Q: The target is the acyl carrier protein from Iodobacter.

Target sequence: MSTNSRQESSIRALLAYCLGCDEQNISPEADLVNQLYADSLDLLDLAMALHDEFNIELTIDDMLKIKKVGDLYQVVQDKIGAETLSEQGAI

Starting binder: PALSEEEVRELAQEVYEEHLEERAARRGGRGEARAARRRERRPSPRTRRLLERFYDEAYRKIREHADELSDDEIIFYAEIYYYILKVLSQ

A model of the two together, with the target as the first chain:
Amino acid sequence: MSTNSRQESSIRALLAYCLGCDEQNISPEADLVNQLYADSLDLLDLAMALHDEFNIELTIDDMLKIKKVGDLYQVVQDKIGAETLSEQGAI
Amino acid sequence: PALSEEEVRELAQEVYEEHLEERAARRGGRGEARAARRRERRPSPRTRRLLERFYDEAYRKIREHADELSDDEIIFYAEIYYYILKVLSQ
Repeated sequence: MSTNSRQESSIRALLAYCLGCDEQNISPEADLVNQLYADSLDLLDLAMALHDEFNIELTIDDMLKIKKVGDLYQVVQDKIGAETLSEQGAI
Repeated sequence: PALSEEEVRELAQEVYEEHLEERAARRGGRGEARAARRRERRPSPRTRRLLERFYDEAYRKIREHADELSDDEIIFYAEIYYYILKVLSQ
């Protein structure tokens, strides 16, 4: 299982927990608001969970860009990449 | 022109309270369970710094860009702002 697959599985589990939905029903094409019925406070909860799980810092602008689960995967992946490069370069 | 801090708070409170009832009506008990968990959370120092950053970001967007934001964006920022204001005031 690739690193991205593990990240996606962890993200899916956090999303299911935060939204109270079935992890099996979460596809990359699922719309967070219109299909999974996330509200702004659900997305805040998700951002806090992601911060704890992956040690990344989402912004509200990042959260507004996320419409589908696939977008969430991409934002998290980009943030992990940026955090890794910043930490390595800061020595 | 930018809103004052008091104007931002009043706007956000009105939006938050108006939409709290709509969300409860749409989600039933699911929304109440999530709200209860939020009320029980006490942020750690790390989580508090994240919330302060979200608070500042939402405040700035409302203060400086309210006329440019869509209704959905205003609701999003206002709810985040007001919720965090309540959490950090405790």

A: All structures and binding effects here are computed estimates, which experiments would have to confirm.

Q: Round 1 is R41F. What does the arginine touch, and how does the edit fare?

A: Binder R41 sits in a loop and rests against target M48. With phenylalanine, predicted binding is stronger, so R41F enters the running best. F41 meets the same methionine, and an aromatic ring probably suits that nonpolar side chain better than a charged one does. The gain comes even though binder R27 loses its salt bridge to target D42 and binder I80 loses contact with target S40 and L44.

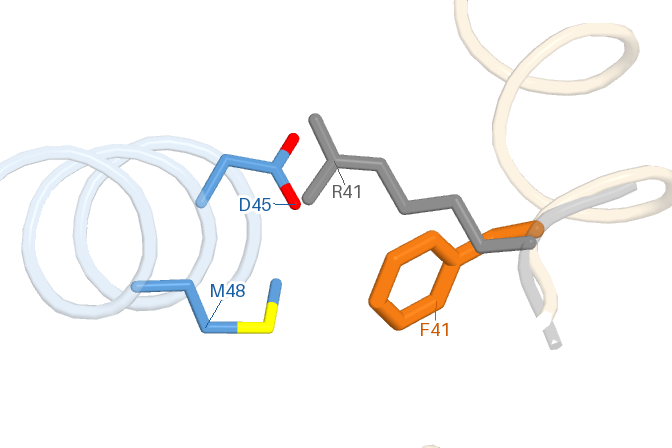
R41F beside target D45 and M48, with the old side chain in gray, the new one in orange and target residues in blue. Only one of the repeated predictions is pictured each time, with dashes for its possible hydrogen bonds; the description keeps to bonds found in a majority of the models.

Q: What does L11I do in round 2?

A: L11, in the binder's first helix, has no steady contact with the target. Predicted binding is essentially unchanged, and the running best stays. Isoleucine makes no steady contact either.

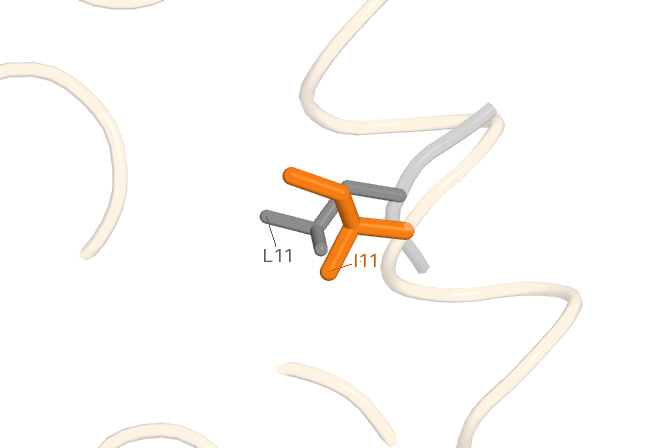
L11I, with no target residue close enough to draw.

Q: And R37M in round 3?

A: Binder R37, in the second helix, only grazes target Y17 and C18. The predicted effect is neutral, so the edit is not kept. Methionine finds no lasting partner, and binder R27 regains its salt bridge to target D42 without apparent benefit.

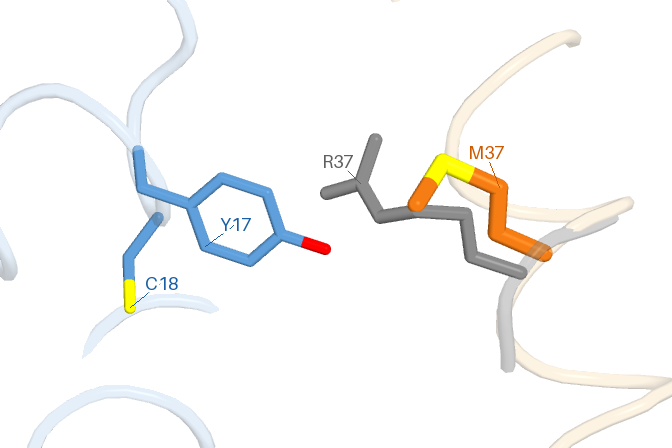
R37M near target Y17 and C18.

Q: Round 4 tries Y16M. Does the ring matter?

A: In the running best, this first-helix tyrosine just brushes target L41. The calculation has no clear preference, and Y16 stays. Methionine has no steady target contact, which suggests that the ring's light touch adds little.

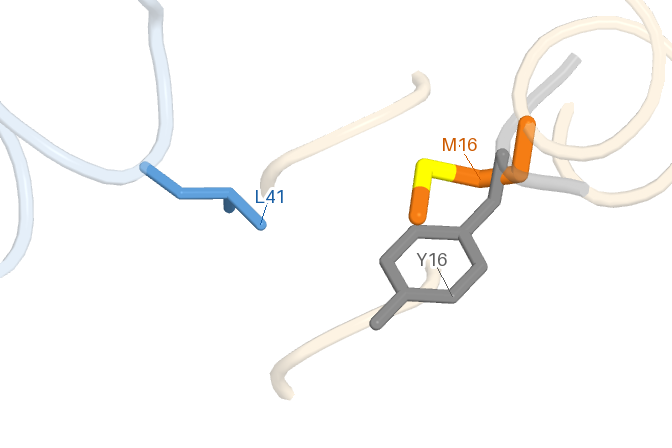
Y16M near target L41.

Q: What happens with F76V in round 5?

A: F76, in the binder's fourth helix, lies against target S40, L43, I60, M63 and L64. Valine is favored by the calculation and joins F41 in the running best. It reaches only S40 and L64, but binder I80 now packs against target L44, binder E79 against target S40, and binder R46 gains a hydrogen bond to target H51. Binder F54 loses touch with target M63. The smaller side chain may let the helix settle more closely, so touching more residues need not mean a better fit.

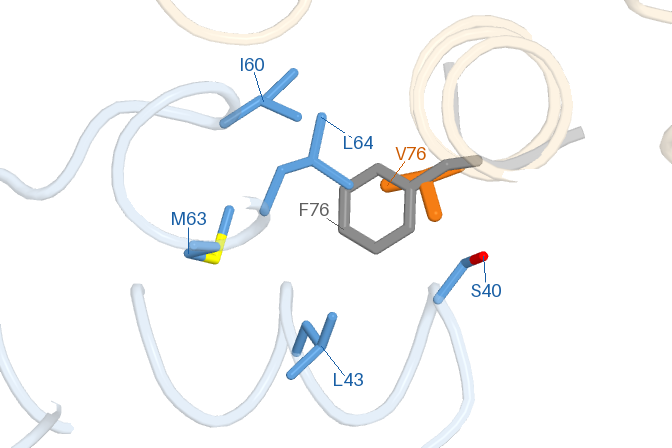
F76V among target S40, L43, I60, M63 and L64.

Q: Round 6 is I80R, one turn along that helix. How does it go?

A: Binder I80 nestles against target L44 and I60. Predicted binding is much weaker with arginine, and the edit is dropped. R80 hydrogen-bonds to the backbone of target S40 but gives up the isoleucine's packing. Binder L50 and L51 also lose their contacts with target M48 and L44, respectively. The target is acidic overall, but this patch is hydrophobic, and a long, charged side chain probably fits it poorly.

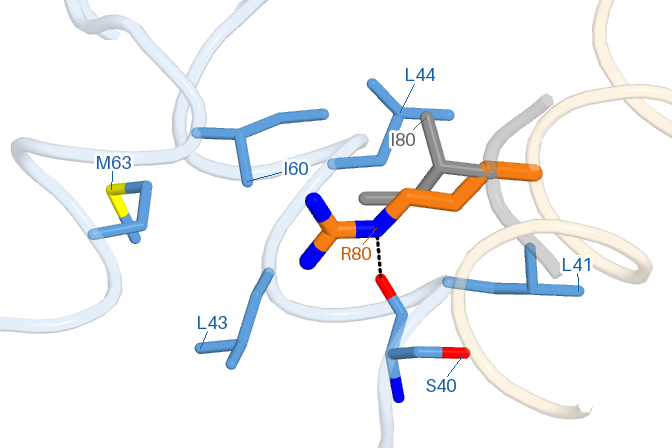
I80R among target S40, L41, L43, L44, I60 and M63.

Q: What about R27Q in round 7?

A: Binder R27, in a loop, leans on target Y37 and hydrogen-bonds to its backbone. Predicted binding stays about level, so arginine remains. Glutamine bonds to target D39 instead, and one polar contact seems to stand in for the other.

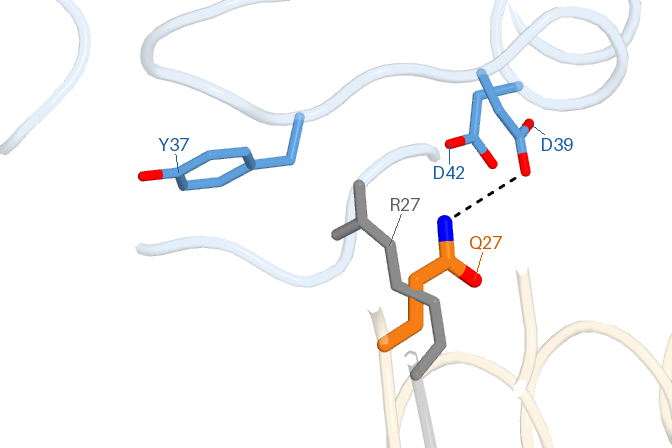
R27Q near target Y37, D39 and D42.

Q: Round 8 brings R53K. What follows?

A: R53, in the binder's third helix, forms a salt bridge with target E57. The edit makes no real difference to predicted binding and is set aside. Lysine forms the same bridge, so either positive side chain appears to serve.

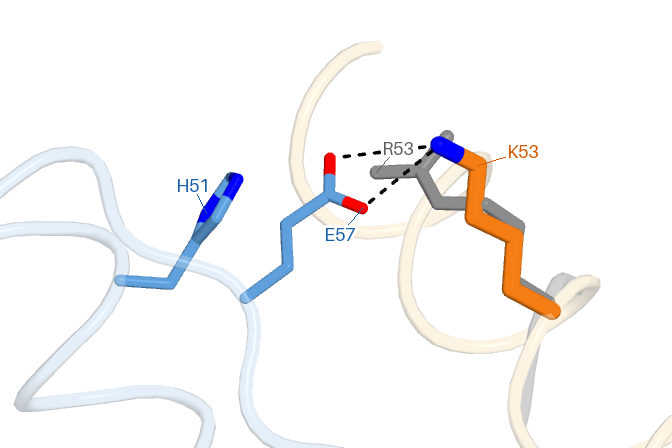
R53K near target H51 and E57.

Q: How does I80Y fare in round 9?

A: The starting point is again binder I80 against target L44 and I60. Predicted binding is reduced, though less sharply than with arginine, and isoleucine stays. Tyrosine keeps both contacts, adds target S40, and hydrogen-bonds to the backbone of S40 and L44. However, binder L51 loses target L44, binder R46 loses a hydrogen bond to target H51, and binder E57 comes near the like-charged target D61. As with arginine, a larger side chain with a polar tip seems to disturb the surrounding fit.

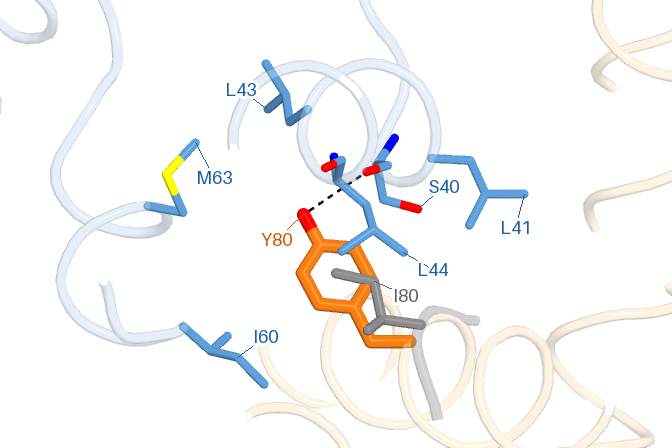
I80Y among target S40, L41, L43, L44, I60 and M63.

Q: Round 10 edits the binder's own E57, as E57H. What is the result?

A: This third-helix glutamate packs against target T59 and I60 and hydrogen-bonds to the backbone of I60 and D61. The predicted effect is negligible, and the running best holds. Histidine keeps only the packing against I60. The contacts do not explain why losing the hydrogen bonds costs so little.

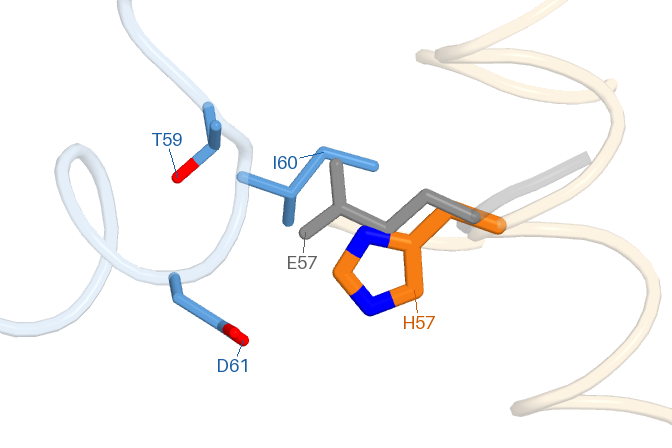
E57H near target T59, I60 and D61.

Q: Round 11 combines L50Y and F54L. What do they do?

A: Both are in the binder's third helix. L50 touches target M48, H51 and E57, while F54 touches target L44, A47, L58, T59 and I60. Predicted binding is improved, and both edits are carried forward.

Y50 lies against target A47, H51, E57 and L58 and hydrogen-bonds to the L58 backbone. L54 meets target T59, I60 and M63, while binder L51 and I84 lose contact with target L44. The tyrosine takes over A47 and L58 from the phenylalanine, so shrinking one side chain may make room for enlarging the other. Neither edit is tested alone, so the credit belongs to the pair.

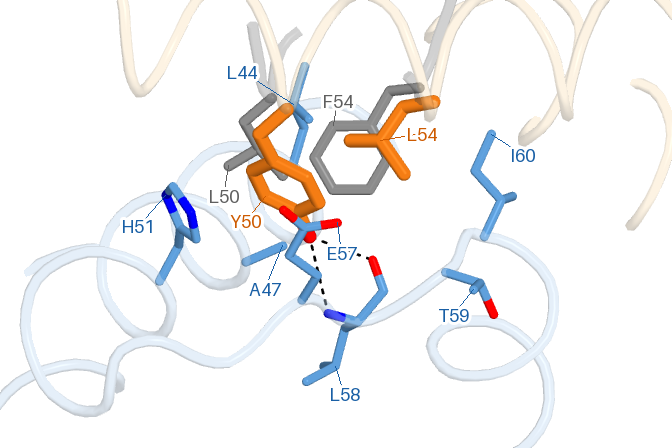
L50Y and F54L among target L44, A47, H51, E57, L58, T59 and I60.

Q: What comes of T47M in round 12?

A: Binder T47, also in the third helix, sits against target M48. Predicted binding hardly moves, so threonine is retained. Methionine reaches target H51 as well as M48, but the added contact seems to be worth little.

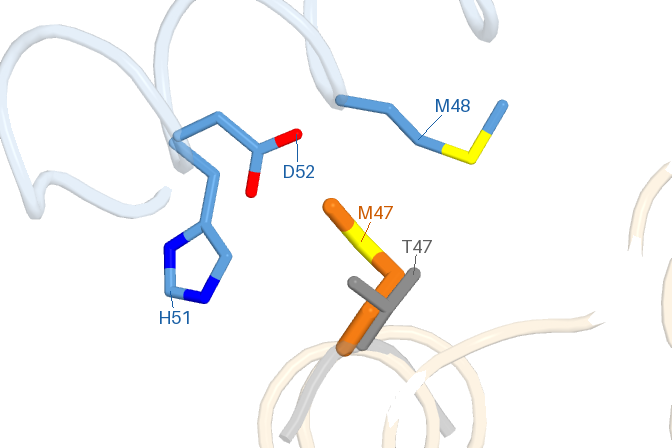
T47M near target M48, H51 and D52.

Q: And R46K in round 13?

A: From the same helix, binder R46 packs against target H51, hydrogen-bonds to H51 and N55, and forms a salt bridge with target D52. The calculation rates lysine about equally, and the edit is not adopted. K46 keeps the H51 packing and the N55 bond but loses the rest, which perhaps matters little at a site open to water.

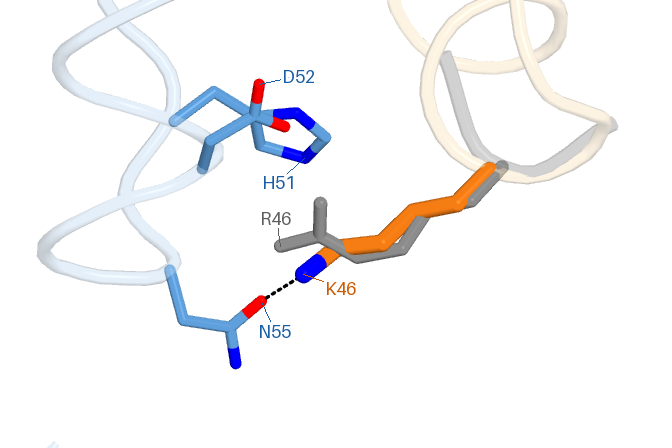
R46K near target H51, D52 and N55.

Q: Round 14 is D72E. Does the extra length count?

A: Binder D72, in the fourth helix, has no lasting contact with the target. Predicted binding is effectively the same, and aspartate stays. Glutamate keeps the charge and finds no steady partner either.

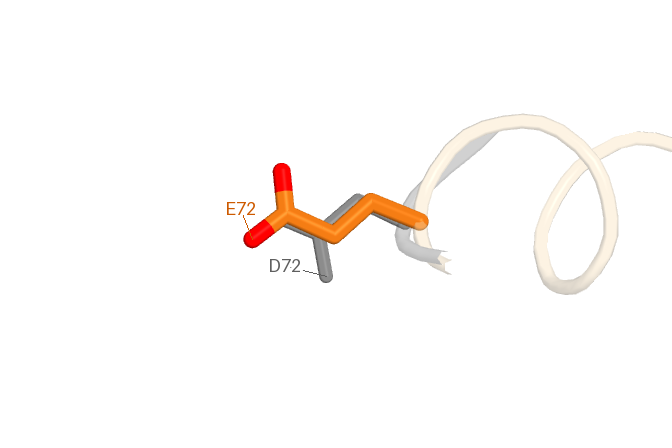
D72E, with no target residue near enough to show.

Q: How does R23K play out in round 15?

A: R23, in the binder's first helix, makes a salt bridge with target D39. The predicted effect is neutral, leaving the running best as it is. Lysine preserves the bridge and packs against D39, while binder L54 loses contact with target I60. As at binder position 53, either basic residue seems adequate.

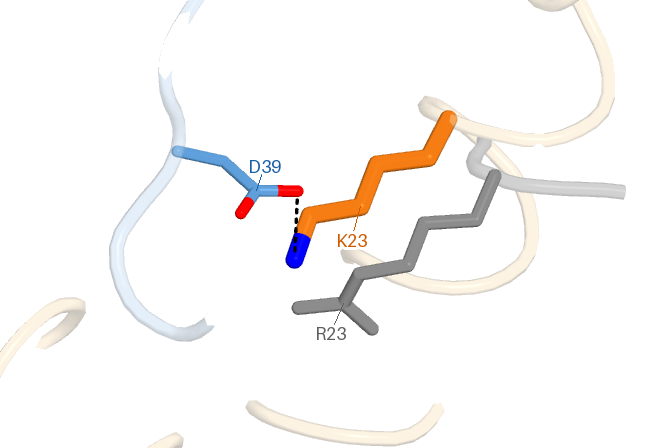
R23K near target D39, with the old binder laid onto the new pose.

Q: What does Y83I do in round 16?

A: Binder Y83, in the fourth helix, covers target L41 and L44. Isoleucine is disfavored by the calculation, so tyrosine remains. I83 touches both leucines plus target S40, and binder I84 regains target L44. But binder I80 loses L44, binder L54 loses target I60, and binder R23 loses its bridge to target D39. The broad ring may fit over the leucines in a way that keeps those other contacts aligned.

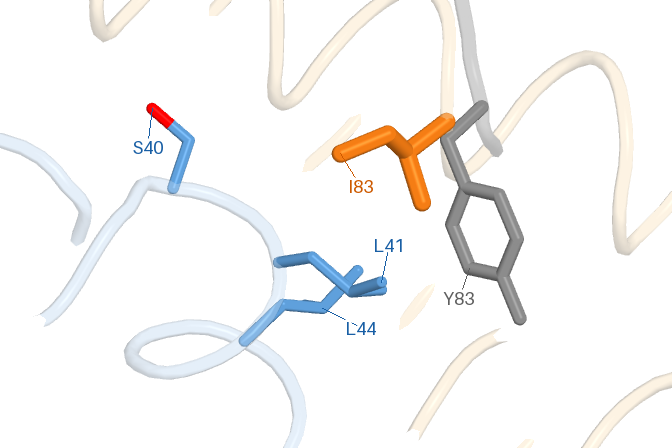
Y83I near target S40, L41 and L44.

Q: And L20R in round 17?

A: Binder L20, in the first helix, makes no steady target contact. Predicted binding is about unchanged, and the edit is left out. Arginine gains no steady partner, so positive charge alone seems to offer little here.

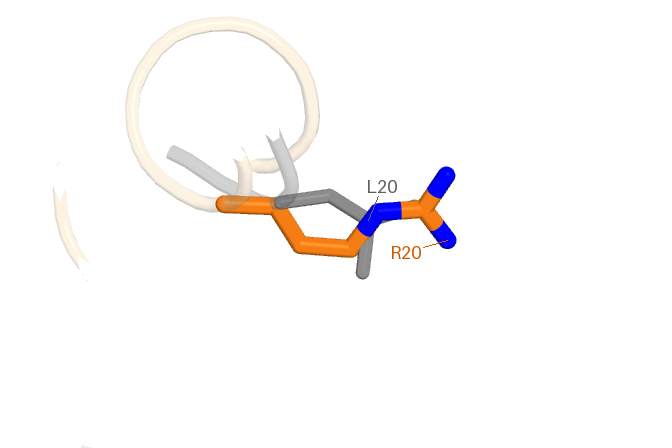
L20R, with no target residue within drawing range.

Q: Which design is best overall?

A: The one from round 11, carrying R41F, L50Y, F54L and F76V. Its predicted binding is much stronger than the starting binder's, and its interface is modelled with confidence.

Final binder: PALSEEEVRELAQEVYEEHLEERAARRGGRGEARAARRREFRPSPRTRRYLERLYDEAYRKIREHADELSDDEIIVYAEIYYYILKVLSQ

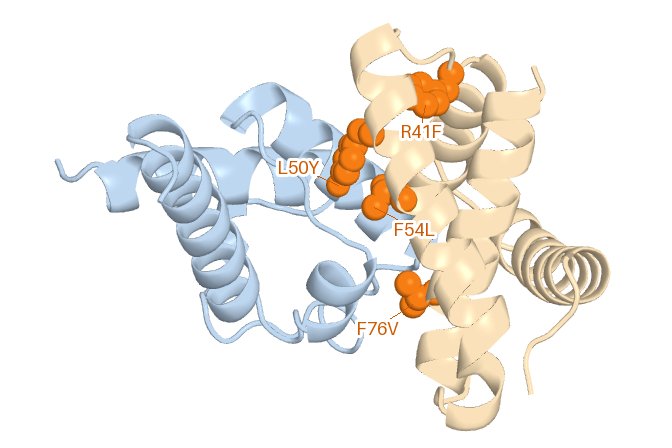
The final complex, with the target in pale blue, the binder in pale orange and side chains that differ from the start as orange spheres.

Q: What does this target want from a binder?

A: The predictions favor well-fitted packing over the target's hydrophobic face, which includes L41, L44, A47, M48, I60, M63 and L64. On the binder, that means phenylalanine over arginine at 41, a small valine at 76, a compact nonpolar isoleucine at 80, and a tyrosine ring at 83. Tyrosine at 50, bonding to the target backbone, is favored together with leucine at 54.

Around this face, binder R23, R34, R38, R46 and R53 pair with target acids D39, D42, D45, D52 and E57. Lysine does about as well at binder positions 23, 46 and 53, while 34 and 38 are untested.

The predictions argue against large, polar-tipped side chains at binder position 80, especially arginine, and against trading Y83 for isoleucine. They show little to gain from the edits tried at positions that scarcely reach the target, and they favor judging a new contact by how the rest of the interface fits around it.